Mutating an antibody Fv against acylphosphatase

The target is an acylphosphatase from Pseudomonadota, a small enzyme that hydrolyses acyl phosphates. The site spans two helices and the neighbouring strands, and mixes hydrophobic and charged side chains.

Target sequence: MEIRHLIITGRVQGVCYRASMTQEAQRLGVTGWVRNRHDGSVEAMIAGAPEAVAAQIAWSRSGPPAARVEQVAVEPGEGEYIGFTQLPTA

Starting Fv: VH: QVQLVQSGAEVKKPGASVKVSCKAFGYTFTFYFIHWVRQAPGQGLEWVGWIIALYGNTNYAQKFQGRVTMTRDTSISTAYMELSRLRSDDTAVYYCARADVINDALDIWGQGTMVTVSS VL: DIQMTQSPSSVSASVGDRVTIACRASESVSSYLNWYQQRPGKAPQLLIYAASSLASGVPSRFSGSGSGTDFTLTINSLQPEDFATYYCQQSYKLPFTFGGGTKLEIK

A model of the two together, with the target as the first chain:
């Protein structure tokens, strides 16, 4: 079981990033959450099997077609999650 | 046993194209990125771009945008870099390197492919 | 683009010496800073990742430190096999960029 915290920067808001990430997480069996931040970044917590978490991170570095991802900062995460949810902007 | 093996040296004329291959051994190819880095003779390292092996998406350094194409064939665990409209300042050793998805650090490098562009 | 500046560009030292190589980023790269060793005629090899973590199989005489904009690679007891060029590289923001290299020559 792997749990990772992601901060995603670039042109990543207003491009369907969160919805697309949610769809990919559901496909991979990844749980956690995703939200916009007021500084323009996208923040996520992702949990799952090591291979599923690795695939979610790989997806995150490209994102949906309209996104221009410049950086994905990956740190250890924490928590227990059922499903994958979109949270309010913080 | 984890390794990246590249295609052999190439000599090209200005205006031609070159396609370098990079075959992965001993690990699951689709779990990693392949980066391409070049080094002109006597010079430092220069990042060319990356391809996400699983998804096929790419990102290129701006100076190569429009001249470089990175592809892969997951069925044979092989990545490719094609550079077009070659000029003499493209003469370099071209390396492929594997990056893990967390640190994006280049932990396994190919042996390099010398591409010489001369009249 | 984030510019990476290494100093010194070259250094000569004796076996057993401590050698320190500096790397400065033009803007913060947090801890997304890697070090590579390149021996003459060979491909680069990963030495340090995430500013301070030793890559697999790297001797403990190598260490990395720093965060933000200023980073240091230290070799605590220089060995003959450490004759090489050392590169820092930021993996924080695309496009990834390398320092200009530091050539270490053994006296």
């Amino acid at each position: 079981m792997e749990i990772r915290h992601l901060i995603i920067t670039g042109r990543v808001q207003g491009v369907c990033y969160r919805a697309s990430m949610t769809q990919e997480a559901q496909r991979l069996g990844v749980t956690g959450w995703v939200r916009n931040r007021h500084d323009g970044s996208v923040e996520a917590m992702i949990a799952g099997a090591p291979e599923a978490v690795a695939a979610q991170i790989a997806w995150s570095r490209s994102g949906p077609p309209a996104a221009r991802v410049e950086q994905v900062a990956v740190e250890p995460g924490e928590g227990e999650y059922i499903g994958f949810t979109q949270l309010p902007t913080a | 046993q984890v390794q990246l093996v590249q295609s052999g040296a190439e000599v090209k004329k200005p205006g031609a194209s070159v396609k370098v291959s990079c075959k992965a051994f001993g690990y699951t190819f689709t779990f990693y990125f392949i980066h391409w880095v070049r080094q002109a003779p006597g010079q430092g390292l220069e990042w060319v771009g990356w391809i996400i092996a699983l998804y096929g998406n790419t990102n290129y350094a701006q100076k190569f945008q429009g001249r470089v194409t990175m592809t892969r064939d997951t069925s044979i665990s092989t990545a490719y870099m094609e550079l077009s409209r070659l000029r003499s300042d493209d003469t370099a050793v071209y390396y492929c390197a594997r990056a893990d998805v967390i640190n994006d650090a280049l932990d396994i490098w190919g042996q390099g492919t010398m591409v010489t562009v001369s009249s | 683009d984030i510019q990476m500046t290494q100093s010194p560009s070259s250094v000569s030292a004796s076996v057993g010496d401590r050698v320190t190589i500096a790397c400065r980023a033009s803007e913060s790269v947090s801890s997304y800073l890697n070090w590579y060793q390149q021996r003459p005629g060979k491909a680069p090899q990963l030495l340090i990742y995430a500013a301070s973590s030793l890559a697999s199989g790297v001797p403990s005489r190598f260490s990395g430190s720093g965060s933000g904009t200023d980073f240091t690679l230290t070799i605590n007891s220089l060995q003959p096999e450490d004759f090489a060029t050392y590169y820092c590289q930021q993996s924080y923001k695309l496009p990834f960029t390398f320092g200009g290299g530091t050539k270490l020559e053994i006296k």

All structures and binding outcomes here come from computation, and none has been measured. Residues are numbered sequentially along each chain, not by an antibody scheme. Antibody residues are marked heavy or light, and the rest belong to the target. Each step mutates the baseline, the best design so far, and is compared with it.

Q: Step 1 is light K93A/L94H, in CDR-L3. Light K93 grazes target E70 and Q71, and light L94 shares a backbone-to-backbone hydrogen bond with E70. How does predicted affinity respond?

A: It falls sharply, and the starting design stays. The variant cannot be placed reliably on the target. The loop backbone may be disturbed beside E70, but neither mutation can be singled out.

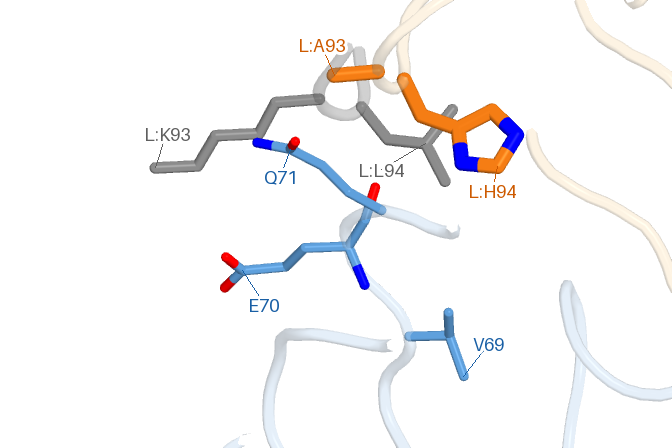
Light K93A/L94H near target V69, E70 and Q71, with old side chains gray, new ones orange and target residues blue. Only one of the repeated predictions is pictured each time, with dashes for its possible hydrogen bonds; some don't hold up in repeat predictions, and the text doesn't count them.

Q: Step 2, heavy F33Y, adds a hydroxyl to a CDR-H1 ring that rests on target A58 and R61. What follows?

A: Predicted binding is reduced, so phenylalanine stays. Tyrosine keeps both contacts and adds a hydrogen bond to R61, so the contacts alone do not explain the loss. Perhaps the extra bulk and polarity cost more than the bond returns.

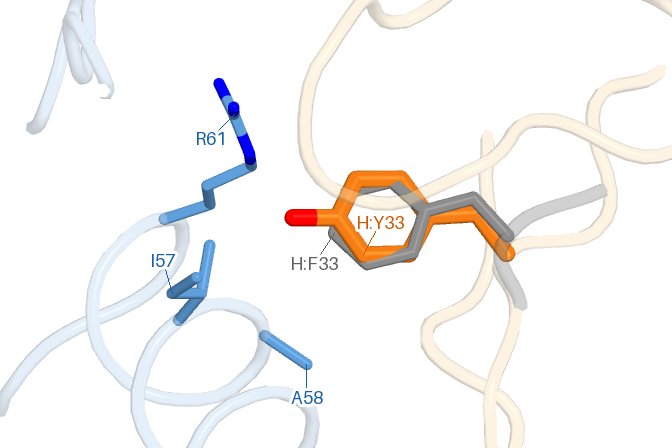
Heavy F33Y with target I57, A58 and R61.

Q: Step 3 is heavy F33L/N103D. Heavy F33 lies against A58 and R61, while heavy N103, in CDR-H3, has no lasting target contact. How does the pair fare?

A: The variant is a better predicted binder and becomes the baseline. Heavy L33 only brushes R61 and heavy D103 stays off the target, but heavy V101 gains contact with A58. A smaller hydrophobic side chain may let CDR-H3 settle against the helix, though either mutation could be responsible.

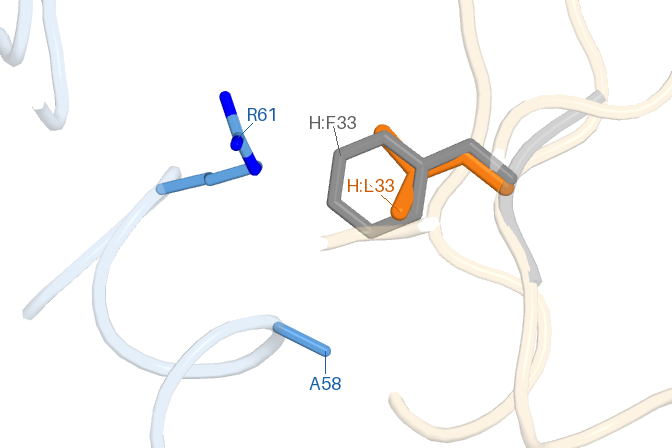
Heavy F33L with target A58 and R61.

Q: In step 4, light K93R replaces a lysine that now leans on target E70. What is the effect?

A: Predicted binding is essentially unchanged, and the baseline keeps lysine. Arginine touches E70 too, suggesting that either long, positive side chain suits this acidic neighbour.

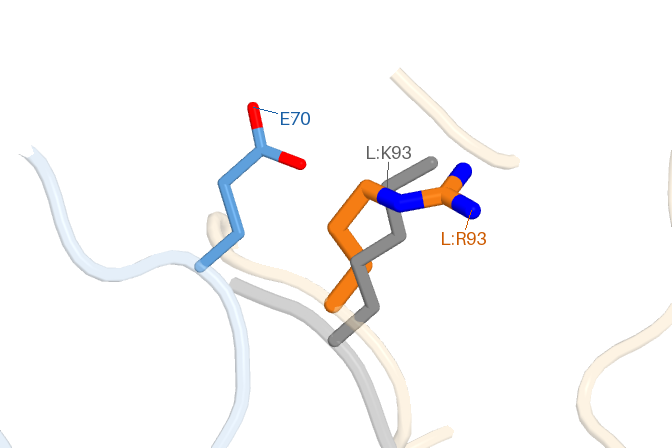
Light K93R beside target E70.

Q: Step 5 is light V29I/S91N/K93R. Light V29 in CDR-L1 and light S91 in CDR-L3 make no persistent target contact, and light K93 meets E70. What happens?

A: Predicted affinity rises greatly, and all three mutations are carried forward. Light R93 retains the E70 contact, light I29 and N91 remain without a steady partner, and heavy D104 now presses against R61. Since light K93R alone was neutral, the gain probably involves one or both of the others, perhaps through support of the adjacent CDR-H3.

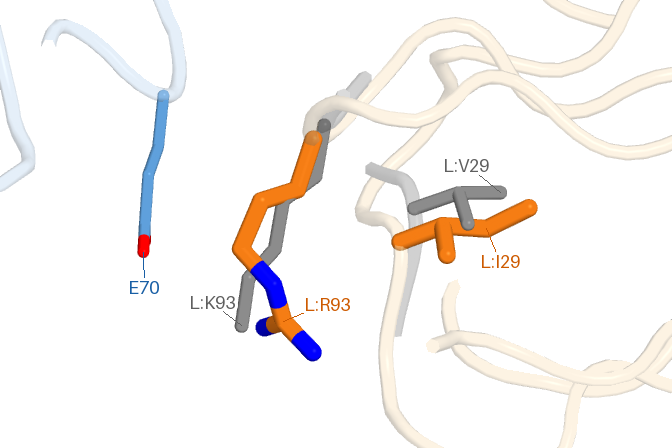
Light V29I/K93R with target E70.

Q: Step 6 is heavy Y55K, in CDR-H2. The tyrosine hydrogen-bonds to target E24 and nestles against E24, A58 and W59. How does lysine compare?

A: It scores far below the baseline and is dropped. No dependable bound arrangement emerges. Lysine could in principle pair with E24, but it probably cannot replace a broad ring lying across A58 and W59.

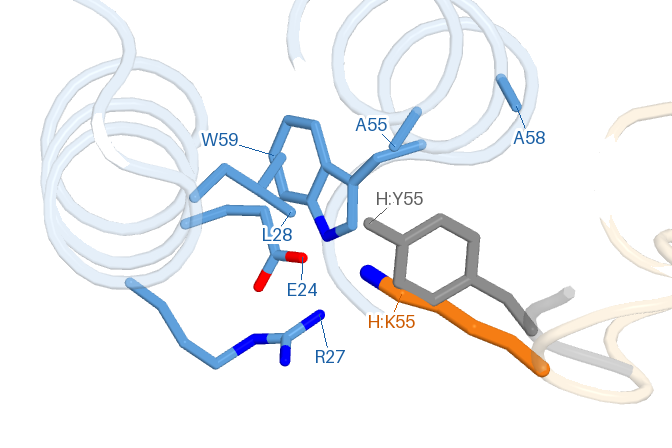
Heavy Y55K laid onto the earlier design's pose, near target E24, A58 and W59.

Q: Step 7 combines heavy I102E/D104S with light R93G. In CDR-H3, heavy I102 touches target V74 and heavy D104 forms a salt bridge with R61, while light R93 contacts E70. What is the result?

A: Predicted binding is greatly reduced, and the baseline stands. The complex is too uncertain to read contacts from. Serine cannot form the salt bridge, glutamate brings charge to a hydrophobic contact, and glycine loosens a loop, so any of them may contribute.

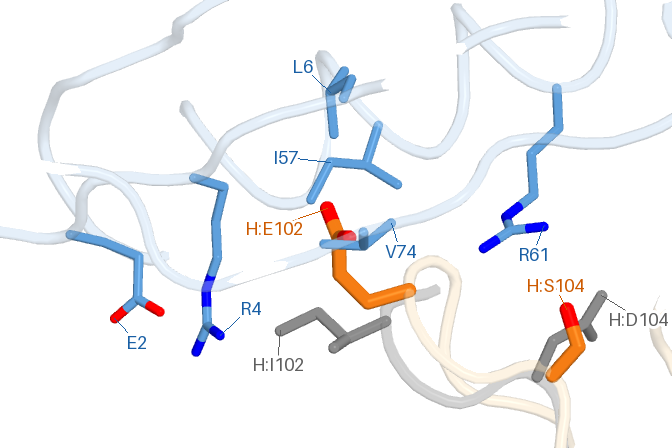
Heavy I102E/D104S laid onto the earlier design's pose, near target R4, I57, R61 and V74.

Q: Step 8, light A55Q, alters a CDR-L2 residue with no regular target contact. Where does it leave the design?

A: The mutation is predicted to be harmless, but brings no clear gain and is not kept. Glutamine also finds no partner on the target, which probably explains the indifference.

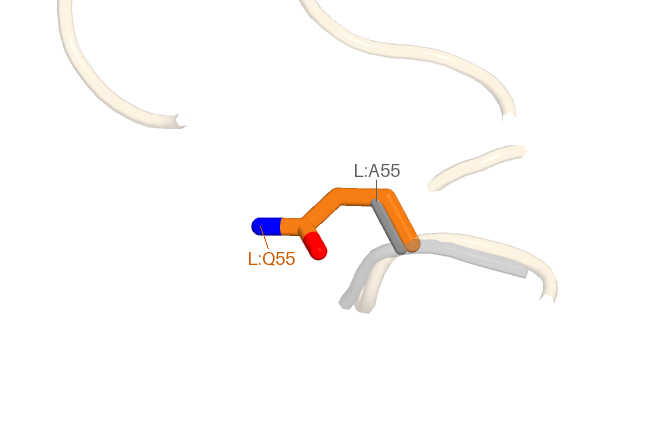
Light A55Q, with no target residue near enough to draw.

Q: Step 9 is heavy I52V/V101A. Heavy I52, in CDR-H2, touches target A58 and R61. Heavy V101 sits against A54, I57 and A58, and its backbone hydrogen-bonds to R61. What does shortening both do?

A: Predicted affinity falls steeply, and both mutations are discarded. Heavy V52 loses R61, and heavy A101 loses A54 while keeping its backbone bond. Heavy L54 also parts from target A55, and heavy Y55 from A58. The smaller side chains seem to loosen the fit along the helix, though their shares are unresolved.

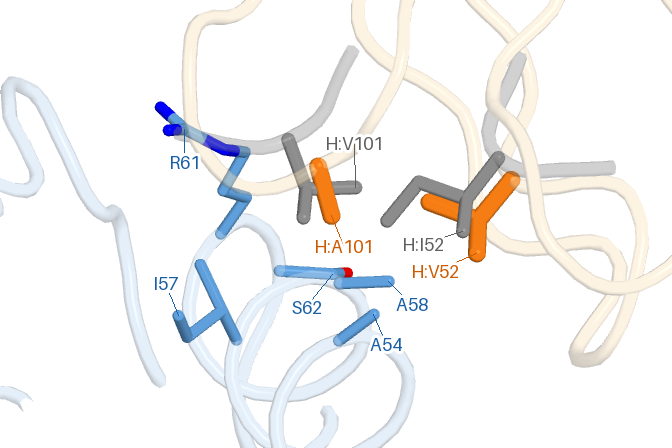
Heavy I52V/V101A with target A54, I57, A58 and R61.

Q: Step 10 pairs heavy N57H with light R93G. Heavy N57, in CDR-H2, touches and hydrogen-bonds to target S62, and light R93 lies along E70. How does this variant do?

A: It is a poorer predicted binder and is set aside. Histidine preserves both interactions with S62, while glycine scarcely reaches E70. Light N91 gains a backbone hydrogen bond to Q71, but light Y92 loses its packing there and light L94 its backbone bond to E70. This suggests that glycine rearranges CDR-L3, although a cost from histidine cannot be excluded.

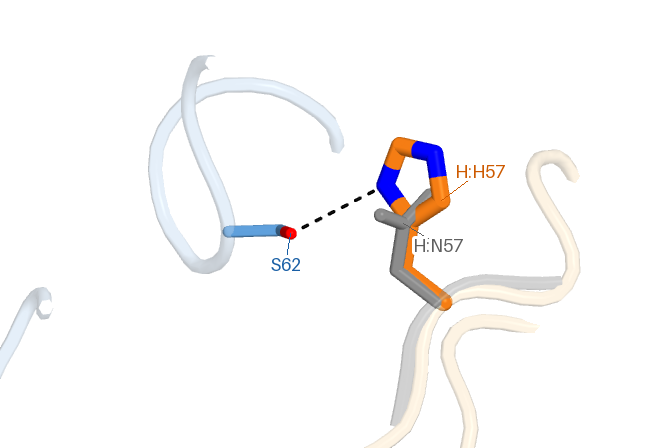
Heavy N57H beside target S62.

Q: Step 11 is heavy L33K. In the current baseline, this leucine rests against target R61. What is predicted?

A: The mutation is predicted to be very harmful, so leucine remains. The variant has no trustworthy placement on the target. A positive charge in close quarters with an arginine is a plausible cause.

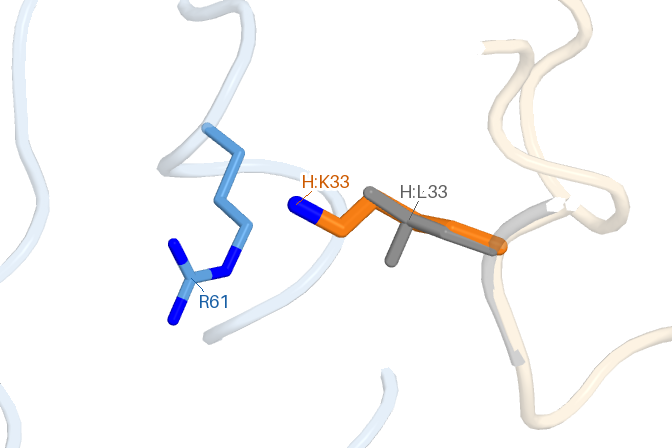
Heavy L33K laid onto the earlier design's pose, beside target R61.

Q: Step 12, heavy A105V, enlarges a CDR-H3 residue that makes no consistent target contact. How does it compare with the baseline?

A: Predicted binding is improved, and the mutation joins the baseline. Valine has no steady target contact either, but heavy Y55 gains a hydrogen bond to the backbone of target A55. The effect looks indirect, perhaps a change in loop packing that adjusts how the antibody sits.

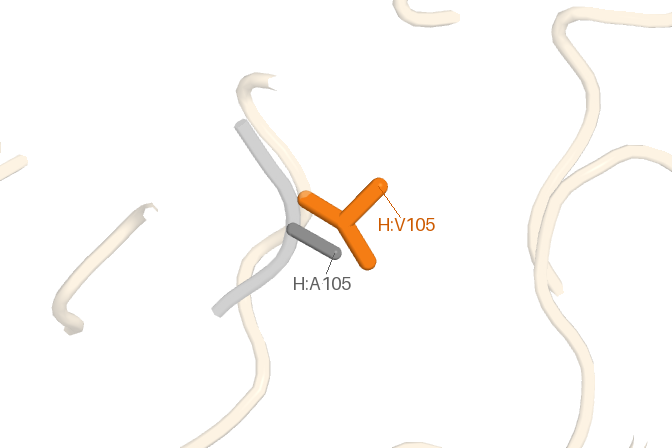
Heavy A105V, with no target residue near enough to draw.

Q: Step 13 is heavy Y55D. The tyrosine contacts target E24, A58 and W59, with hydrogen bonds to E24 and the A55 backbone. What does aspartate do?

A: It scores far below the baseline, and tyrosine is retained. Heavy D55 holds no stable contact, and heavy I52 loses touch with R61. Aspartate is probably too short and is repelled by E24. With lysine also failing, the position appears to favor the neutral aromatic side chain over either charge.

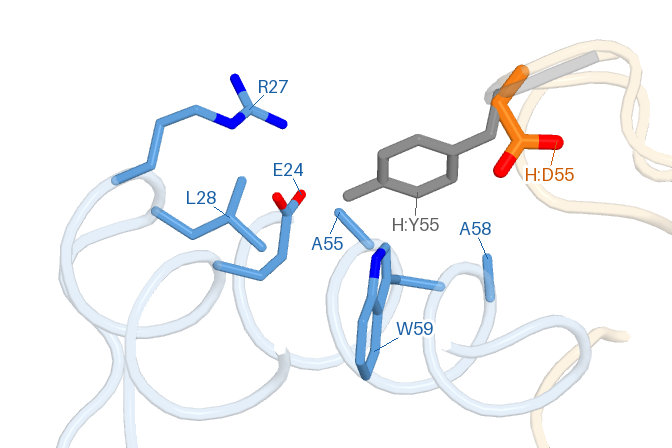
Heavy Y55D with target E24, A55, A58 and W59.

Q: In step 14, heavy L33A trims the leucine that adjoins target R61. What is the outcome?

A: This is a much poorer predicted binder, and the baseline holds. Alanine no longer engages the target, heavy V101 loses I57, and heavy I102 loses V74. Leucine's bulk may therefore both cover R61 and brace CDR-H3.

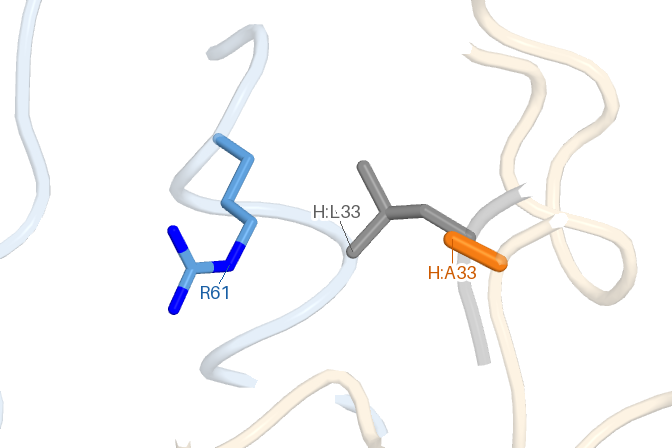
Heavy L33A beside target R61.

Q: Step 15 is heavy L33E/V101P. Heavy L33 touches R61, while heavy V101 contacts A54, I57 and A58 and bonds to R61 through its backbone. How does predicted affinity respond?

A: It falls a long way, and neither mutation is kept. Heavy E33 forms a salt bridge with R61, and heavy P101 keeps A58 and the backbone bond but loses A54 and I57. Heavy I52 also leaves R61, heavy I102 leaves V74, and heavy Y55 loses its bond to target A55. The salt bridge apparently cannot repay the lost packing, though the two mutations are not separated.

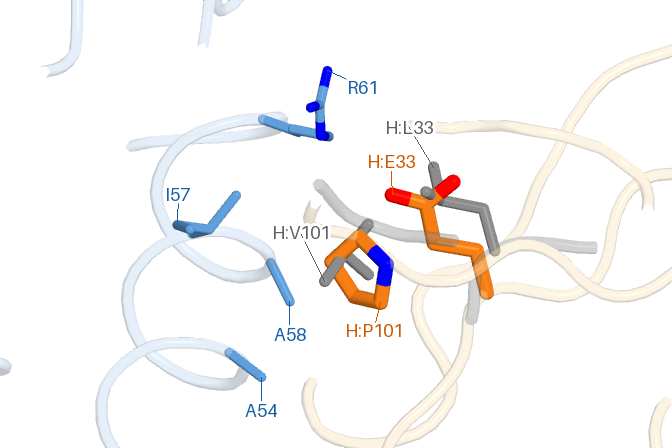
Heavy L33E/V101P with target A54, I57, A58 and R61.

The best design is the baseline from step 12, carrying heavy F33L/N103D/A105V and light V29I/S91N/K93R. It is a far better predicted binder than the start, and its interface is modelled with confidence.

Final Fv: VH: QVQLVQSGAEVKKPGASVKVSCKAFGYTFTFYLIHWVRQAPGQGLEWVGWIIALYGNTNYAQKFQGRVTMTRDTSISTAYMELSRLRSDDTAVYYCARADVIDDVLDIWGQGTMVTVSS VL: DIQMTQSPSSVSASVGDRVTIACRASESISSYLNWYQQRPGKAPQLLIYAASSLASGVPSRFSGSGSGTDFTLTINSLQPEDFATYYCQQNYRLPFTFGGGTKLEIK

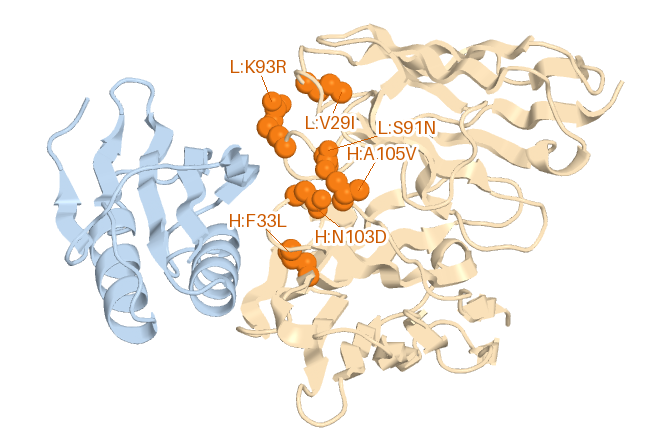
The whole final complex, with the target pale blue, the binder pale orange and side chains that differ from the start as orange spheres.

The predictions favor a binder that surrounds target R61, with heavy L33, W50 and I52 packed against it, heavy D104 supplying the opposite charge, and the backbones of heavy V101 and I102 providing hydrogen bonds. At heavy 33, a medium hydrophobic side chain appears to suit best. They also favor tyrosine at heavy 55, spanning target E24, A55, A58 and W59, and enough aliphatic bulk at heavy 52, 101 and 102 to cover the helix and V74. Heavy F31, L54 and N57 add contacts with target E51, A55 and S62.

On the strand, light Y92 and L94 hold Q71 and E70 through packing and backbone hydrogen bonds, with lysine or arginine at light 93. Modest changes behind the contact residues are worth exploring, since every improved design includes one. The predictions argue against charge at heavy 33 or 55, alanine or tyrosine at heavy 33, and combinations that shrink the hydrophobic contacts, remove the heavy D104 salt bridge or strip the side chain from light 93.